# Shaping a nanobody against a putative quinol monooxygenase

The target was a putative quinol monooxygenase from *Sessilibacter corallicola*, possibly a single domain of the protein. The site lay where a group of helices meets a set of beta strands.

Target sequence: MSFVVISHVKYPAELAEKIQQAGQDLVPVIRAQPGIISFNFHKGNDENCTMMYWECESDQAYAACFQAPEWLSIMEANKALFASEGVEFAQSTYTKLA

Starting nanobody, 120 residues: QVQLQESGGGLVQPGGSLRLSCAASGSISGYDRVGWYRQAPGKQREQVATILLWNLIAYADSVKGRFTISRDNAKNTVYLQMNSLKPEDTAVYYCNAIRSTPSGWRDTSWGQGTQVTVSS

Structure prediction before any mutation:
Amino acid sequence: MSFVVISHVKYPAELAEKIQQAGQDLVPVIRAQPGIISFNFHKGNDENCTMMYWECESDQAYAACFQAPEWLSIMEANKALFASEGVEFAQSTYTKLA
Amino acid sequence: QVQLQESGGGLVQPGGSLRLSCAASGSISGYDRVGWYRQAPGKQREQVATILLWNLIAYADSVKGRFTISRDNAKNTVYLQMNSLKPEDTAVYYCNAIRSTPSGWRDTSWGQGTQVTVSS
């Protein structure tokens, strides 16, 4: 069964464009990683957030993405942005049942 | 709630090295913060090194360049490599893991701590 992650980045309105662009830059990097079945990147309609849907072959495949050189390069370039006041992260994990 | 167990503390001379390990009872790959805090006698607990969601790493200024945090998800273990140790690094070191959900639920786990003593 697939390992699913729903993650959020919440942000102040003034950082929306930059946070959304950073996420857009990561889409092809994530989709190219071994064991990533699908990845979908969403803008929240009701609050300032992005939502990421990950479907992975395993939790190890999910975790391995964050050690990939291209991932690390983009995250390093954006770490001041993600460390900004008001930027928050959350996630939940799921087993795909259907 | 994941349970955390630290190991690797001890007595070391100034300039020496130690490697702390934190073994988790289950998967920590989904946690948005895992890391190390320390508390010296008479002081408040302070952040030492933390792996945030998606491998974003933060260090306290006092340990940058000397300490390295890492994790092995296959072993559910977080490590702290401590080099060039100084007497001011003497403290109890605590492993910490935090999971936050999009719904706002938060789960925090702490280990019991491991003593690090740096003295000649």

Every structure and outcome here was predicted by a model, and none was tested in the lab. At each step, a script made one or two swaps in the parent sequence, meaning the best design so far. Swaps always refer to the binder, and numbering runs sequentially along each chain rather than following an antibody scheme.

## CDR2 and its neighbouring loops

The first step applied p.Trp54Tyr and p.Ala58Tyr in CDR2, the second binding loop. The starting design had no reliable placement, so the old residues' contacts were unknown. Predicted affinity rose, and both swaps entered the parent sequence. Binder Tyr54 rested against target Phe66 and Trp71, while binder Tyr58 covered target Ala80 and Ala83. Tyrosine rings plausibly suited both nonpolar patches, though neither swap was tested alone.

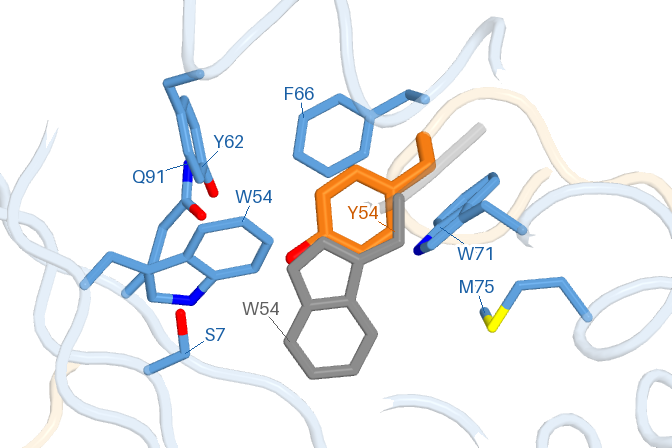
The p.Trp54Tyr swap, with the old side chain in gray, the new one in orange and target residues, including Tyr62, Phe66 and Trp71, in blue. Throughout, dashed lines are the polar contacts of just the one model drawn; the text goes by what most predictions agree on, which may be fewer bonds.

Next, p.Leu52Glu replaced a CDR2 leucine that lay against target Phe82 and Ala83. The modelled interaction got much weaker, and the binder lost its defined position. Burying a negative charge on this greasy patch was probably costly.

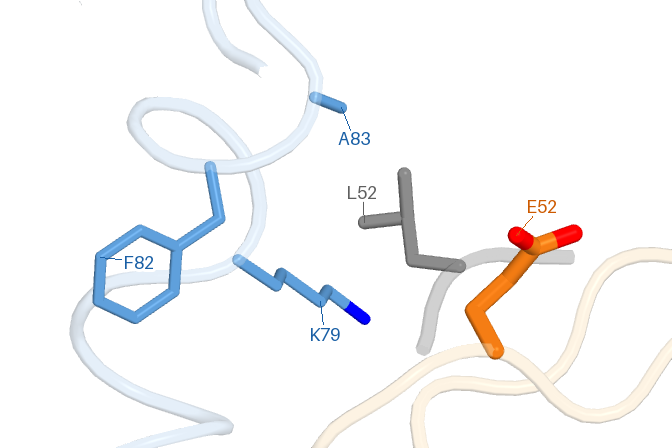
The p.Leu52Glu swap beside target Lys79, Phe82 and Ala83.

The same leucine changed in p.Leu52Met, paired with p.Pro102His in CDR3, where the proline had touched target strand residues Ile6, His8, Ala90, Gln91 and Ser92. Predicted affinity fell sharply, leaving no trustworthy pose. Methionine is also hydrophobic, so shape may have mattered at position 52, but the histidine could have been responsible too.

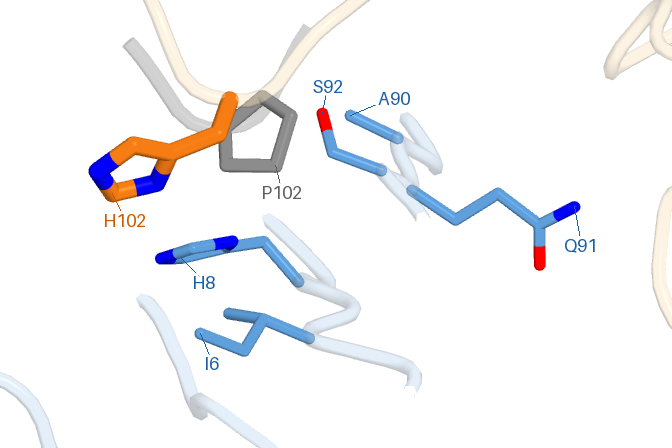
The p.Pro102His swap near target Ile6, His8 and Ser92.

Another step combined p.Arg33Val with p.Pro102Ser at that strand-facing proline. In CDR1, binder Arg33 had touched target Ala83 and hydrogen-bonded to the target backbone at Phe82, Ala83 and Val87. The result was a far weaker modelled interaction with no settled placement. Valine's side chain cannot make those bonds, a possible cause that the pairing left unproven.

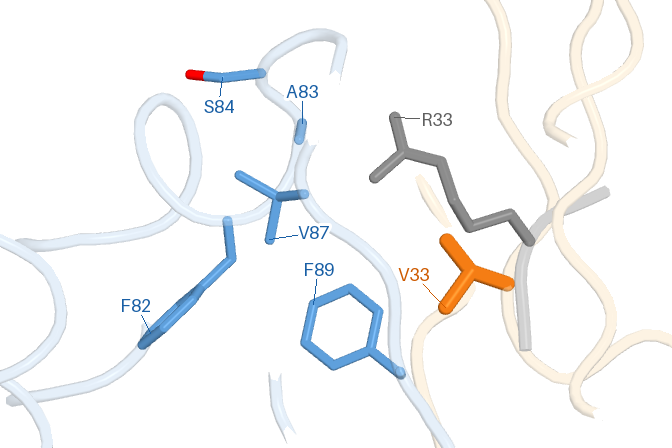
The p.Arg33Val swap with target Phe82, Ala83 and Val87.

Back in CDR2, p.Leu53Phe replaced a leucine whose only partner was target Phe89. Predicted affinity rose substantially, and the swap was carried forward. The new ring reached target Met75 and Phe82 as well as Phe89, and binder Tyr54 also gained contact with target Phe89. The larger side chain apparently filled a hydrophobic space between helix and strand.

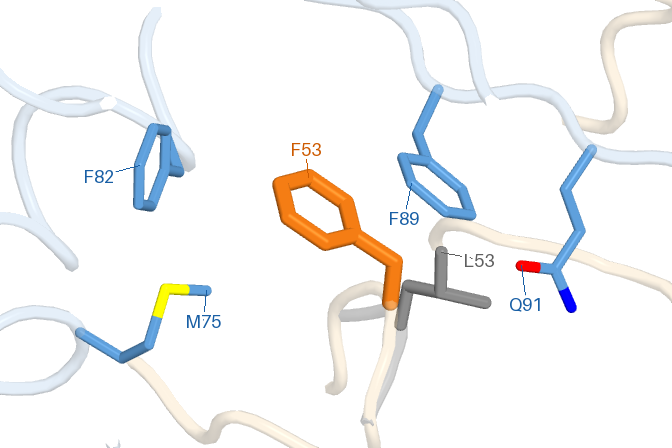
The p.Leu53Phe swap among target Met75, Phe82 and Phe89.

Then came p.Leu52Arg, at the leucine facing target Phe82 and Ala83, with p.Leu56Val, at one lying along target Met75, Glu76 and Lys79. The modelled interaction weakened greatly, and the pose became uncertain. A charge on a nonpolar patch, valine's shorter reach, or both could explain this.

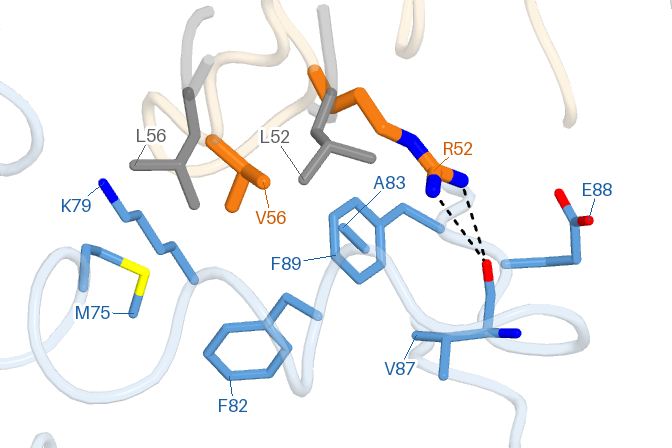
The p.Leu52Arg and p.Leu56Val swaps near target Met75, Lys79, Phe82 and Ala83.

The pair p.Asp32Tyr and p.Phe53Ile altered a CDR1 aspartate touching target Phe89 and the ring spanning target Met75, Phe82 and Phe89. A steep fall in predicted affinity followed. Binder Tyr32 met target Glu88 and Phe89, hydrogen-bonding to the latter's backbone, but binder Ile53 kept only target Phe89. Binder Tyr54 and Pro102 also lost target Phe89 and Ala90, respectively. The lost packing probably outweighed the new contacts.

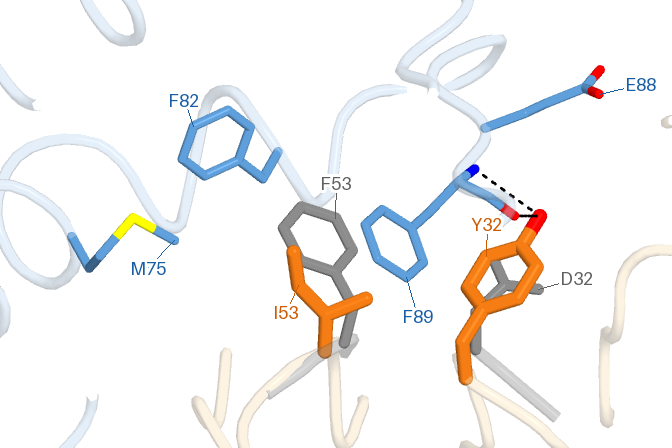
The p.Asp32Tyr and p.Phe53Ile swaps with target Met75, Phe82, Glu88 and Phe89.

With p.Tyr54Lys, the script replaced a tyrosine that by now hydrogen-bonded to target Tyr62 and nestled among target Tyr62, Phe66, Trp71 and Phe89. The modelled interaction became far weaker. The lysine found no stable partner, and binder Phe53 lost target Phe82. A flexible, charged chain seemed a poor match for this aromatic cluster.

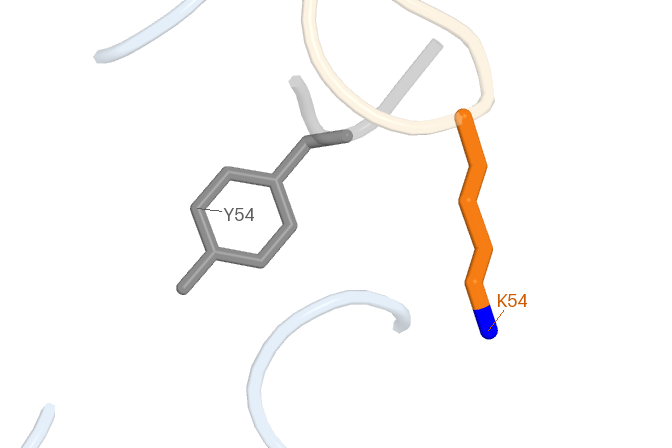
The p.Tyr54Lys swap, with the old binder overlaid on the new pose.

The swaps p.Arg33Ser and p.Leu52Tyr both concerned target Phe82 and Ala83, which the arginine had held by their backbone and the leucine through packing. Predicted affinity dropped heavily, and no dependable pose emerged. Serine may have been too short to reach, or tyrosine too bulky to fit.

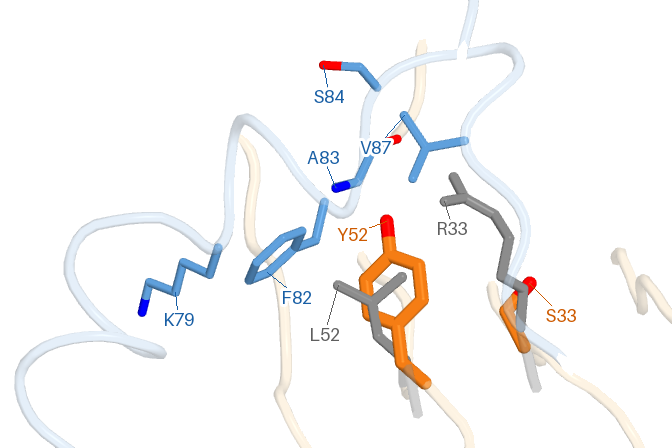
The p.Arg33Ser and p.Leu52Tyr variant overlaid on the earlier pose, near target Phe82, Ala83 and Val87.

## Along the target's helices and strands

In CDR2, p.Ile57Val trimmed a residue that only grazed target Lys79. Predicted affinity was essentially unchanged, so the parent sequence kept isoleucine. The valine hydrogen-bonded to target Lys79 through its own backbone, and the side chain's missing carbon seemed to matter little.

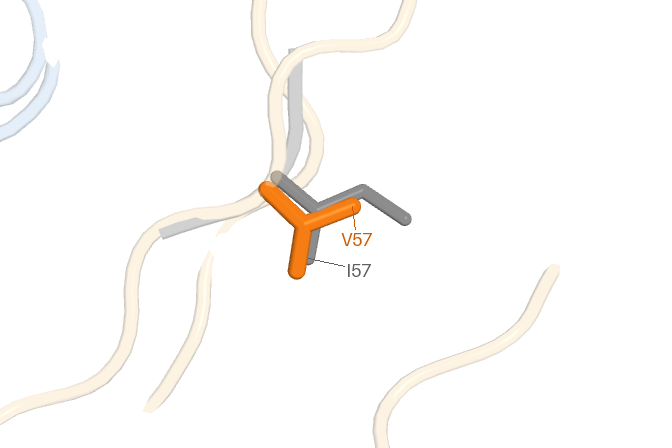
A close view of the p.Ile57Val swap.

Next door, p.Leu56Glu changed the leucine lying along target Met75, Glu76 and Lys79. The modelled interaction got much weaker, and the binder could not be placed reliably. Glutamate likely sacrificed hydrophobic packing and may have been repelled by target Glu76.

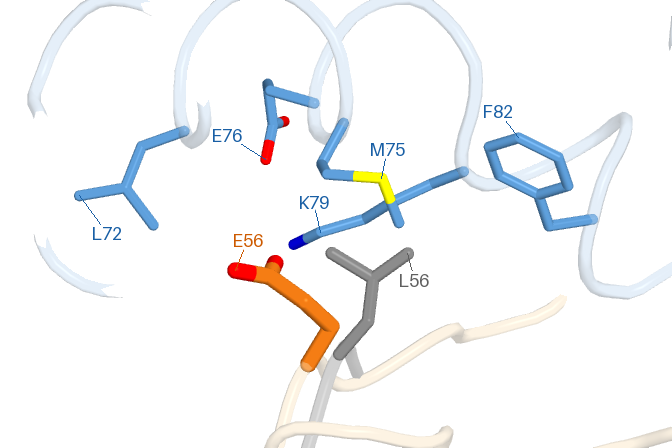
The p.Leu56Glu swap beside target Met75, Glu76 and Lys79.

In CDR3, p.Pro102Glu replaced a proline then touching target His8, Ala90 and Gln91. Predicted affinity held about level, and the swap was not kept. The glutamate touched only target His8, suggesting that proline's other contacts contributed little.

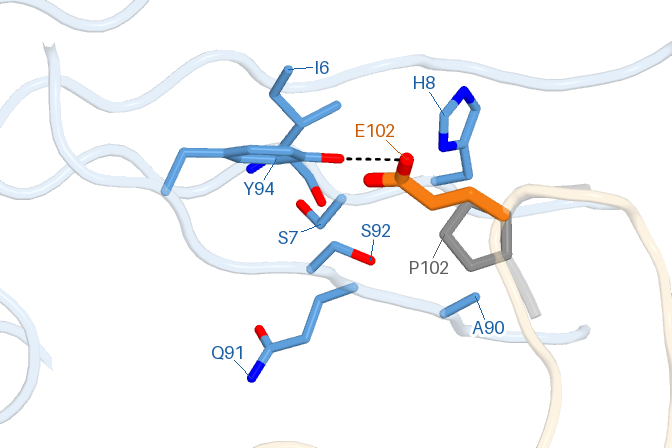
The p.Pro102Glu swap facing target His8, Ala90 and Gln91.

That proline changed again in p.Pro102Leu, alongside p.Phe53Gly at the ring contacting target Met75, Phe82 and Phe89. Predicted affinity plunged, and the pose was no longer well defined. Since position 102 had tolerated glutamate, removing the ring was the likelier cause, although leucine could have contributed.

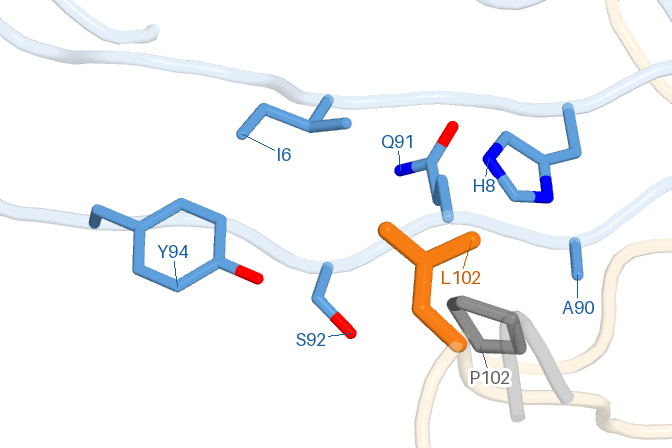
The p.Pro102Leu swap near target His8, Ala90 and Gln91.

A further step joined p.Tyr54Pro, at the tyrosine in the target's aromatic cluster, with p.Leu56Ile, at the leucine on target Met75, Glu76 and Lys79. The modelled interaction weakened. The proline retained target Phe66 and Trp71 but lost Tyr62 and Phe89, while the isoleucine touched target Trp71, Met75 and Lys79. Binder Phe53 traded target Phe82 for Phe66 and Gln91, and binder Ser100 reached target Ala90. This repacking perhaps compensated only partly for the missing tyrosine.

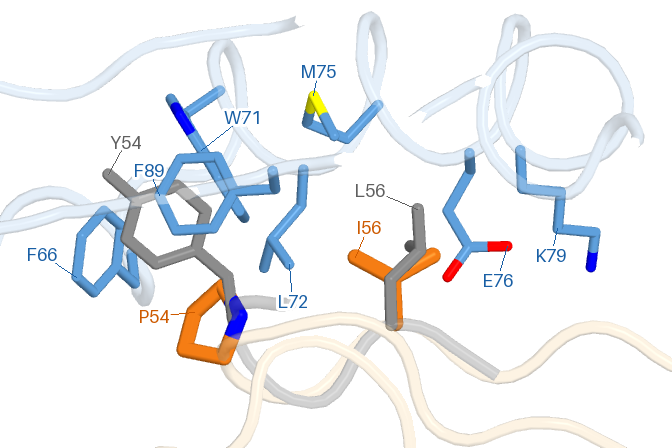
The p.Tyr54Pro and p.Leu56Ile swaps with target Phe66, Trp71, Met75 and Lys79.

On its own, p.Leu52Ile moved the branch point of the side chain facing target Phe82 and Ala83. Predicted affinity fell a long way. The isoleucine touched target Ala83 and Phe89, while binder Phe53 lost target Phe82 and binder Arg33 lost its hold on target Ala83. Binder Leu56 gained target Phe82, and binder Ser100 gained target Ala90 and a backbone hydrogen bond with target Gln91. Leucine's exact shape probably helped to seat its neighbours.

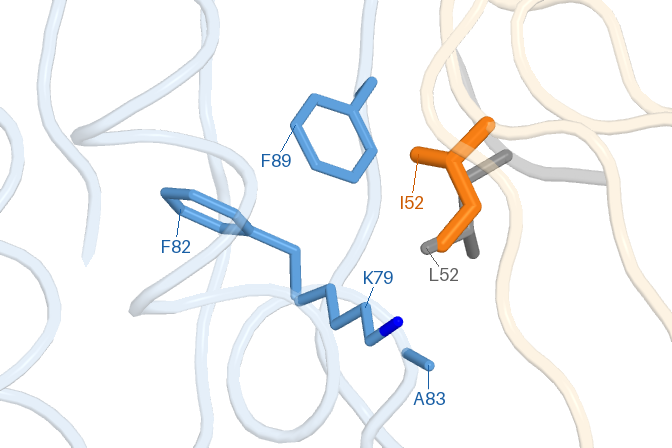
The p.Leu52Ile swap beside target Phe82, Ala83 and Phe89.

With p.Leu56Arg, a positive charge replaced the leucine along target Met75, Glu76 and Lys79. The modelled interaction grew far weaker, with no clear placement. Both charges had now fared badly here, pointing to a need for nonpolar contact.

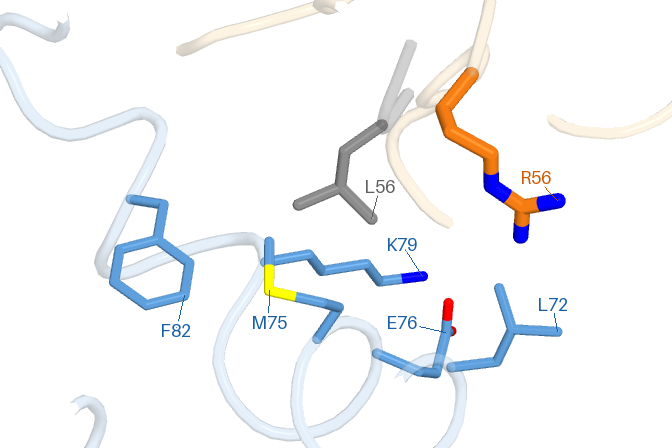
The p.Leu56Arg swap near target Met75, Glu76 and Lys79.

## CDR3 and the edges of the site

The script then paired p.Tyr58Arg with p.Arg106Tyr. Binder Tyr58 had covered target Ala80 and Ala83, and binder Arg106 in CDR3 had formed a salt bridge with target Glu88. Predicted affinity fell steeply, and the pose became unreliable. Losing the ring's packing, the charge pair, or both was the likely reason.

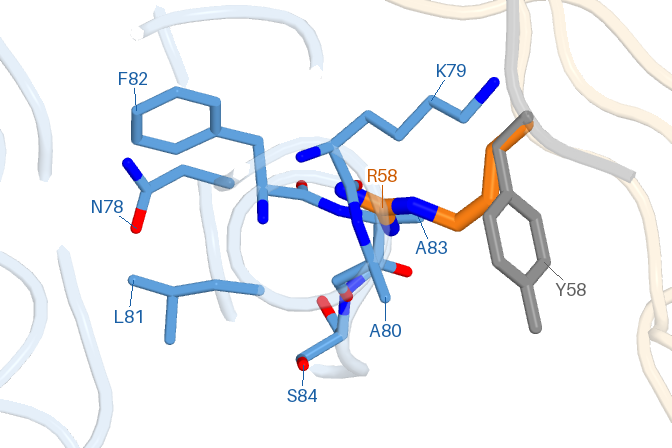
The variant carrying p.Tyr58Arg overlaid on the earlier pose, by target Ala80 and Ala83.

The swaps p.Asp32Asn and p.Pro102Asn changed the aspartate against target Phe89 and the proline against target His8, Ala90 and Gln91. The modelled interaction got stronger, and both joined the parent sequence. Binder Asn32 still touched target Phe89. Binder Asn102 kept proline's contacts and added hydrogen bonds to target His8, Ser92 and the backbone of Ile6. Those bonds may have helped, as may removing a charge beside an aromatic ring, but the effects were not separated.

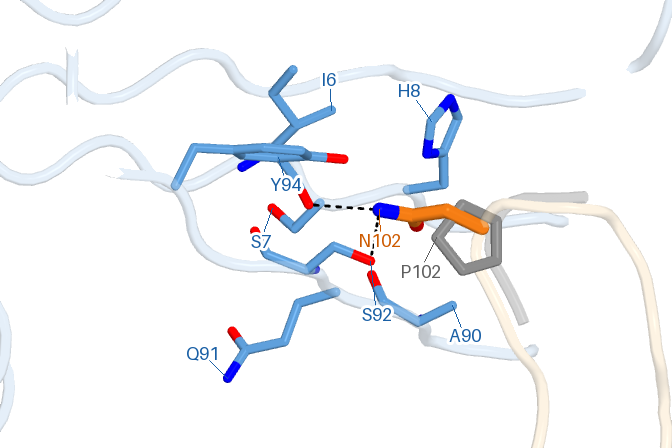
The p.Pro102Asn swap with target Ile6, His8 and Ser92.

## The whole interface

The best design carried p.Asp32Asn, p.Leu53Phe, p.Trp54Tyr, p.Ala58Tyr and p.Pro102Asn. Its interface was confidently modelled, and its predicted affinity stood far above that of the start.

Final sequence: QVQLQESGGGLVQPGGSLRLSCAASGSISGYNRVGWYRQAPGKQREQVATILFYNLIYYADSVKGRFTISRDNAKNTVYLQMNSLKPEDTAVYYCNAIRSTNSGWRDTSWGQGTQVTVSS

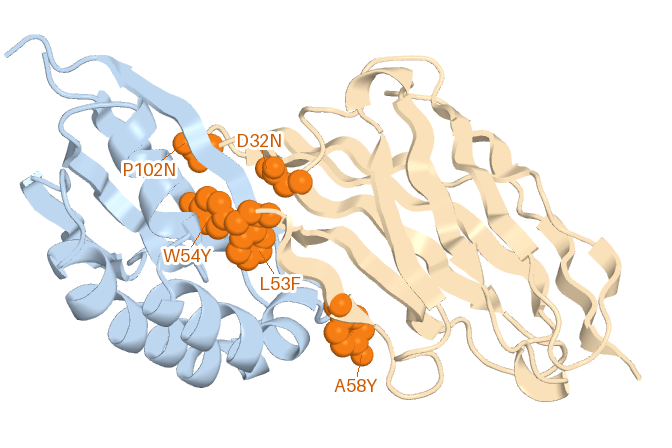
The final complex, with the target in pale blue, the binder in pale orange and side chains that differ from the start as orange spheres.

Above all, the predictions favored a hydrophobic, aromatic CDR2. Binder Phe53 bridged target Met75, Phe82 and Phe89, while binder Tyr54 brought a ring and a hydrogen bond to the cluster around target Tyr62. Leucine was preferred at binder position 52, against target Phe82 and Ala83, and at position 56, against target Met75.

Around that core, the favored design placed binder Tyr58 over the target's helical alanines, binder Arg33 against the target backbone and binder Arg106 opposite target Glu88. Neutral amides sat at binder position 32, beside target Phe89, and at position 102, hydrogen-bonding to the target's strands. Support for these choices came from paired swaps and was less certain, while binder positions 57 and 102 each tolerated a lone swap.

The predictions argued against charges at binder positions 52, 54 and 56, against smaller side chains at 53, and against even the modest change from leucine to isoleucine at 52.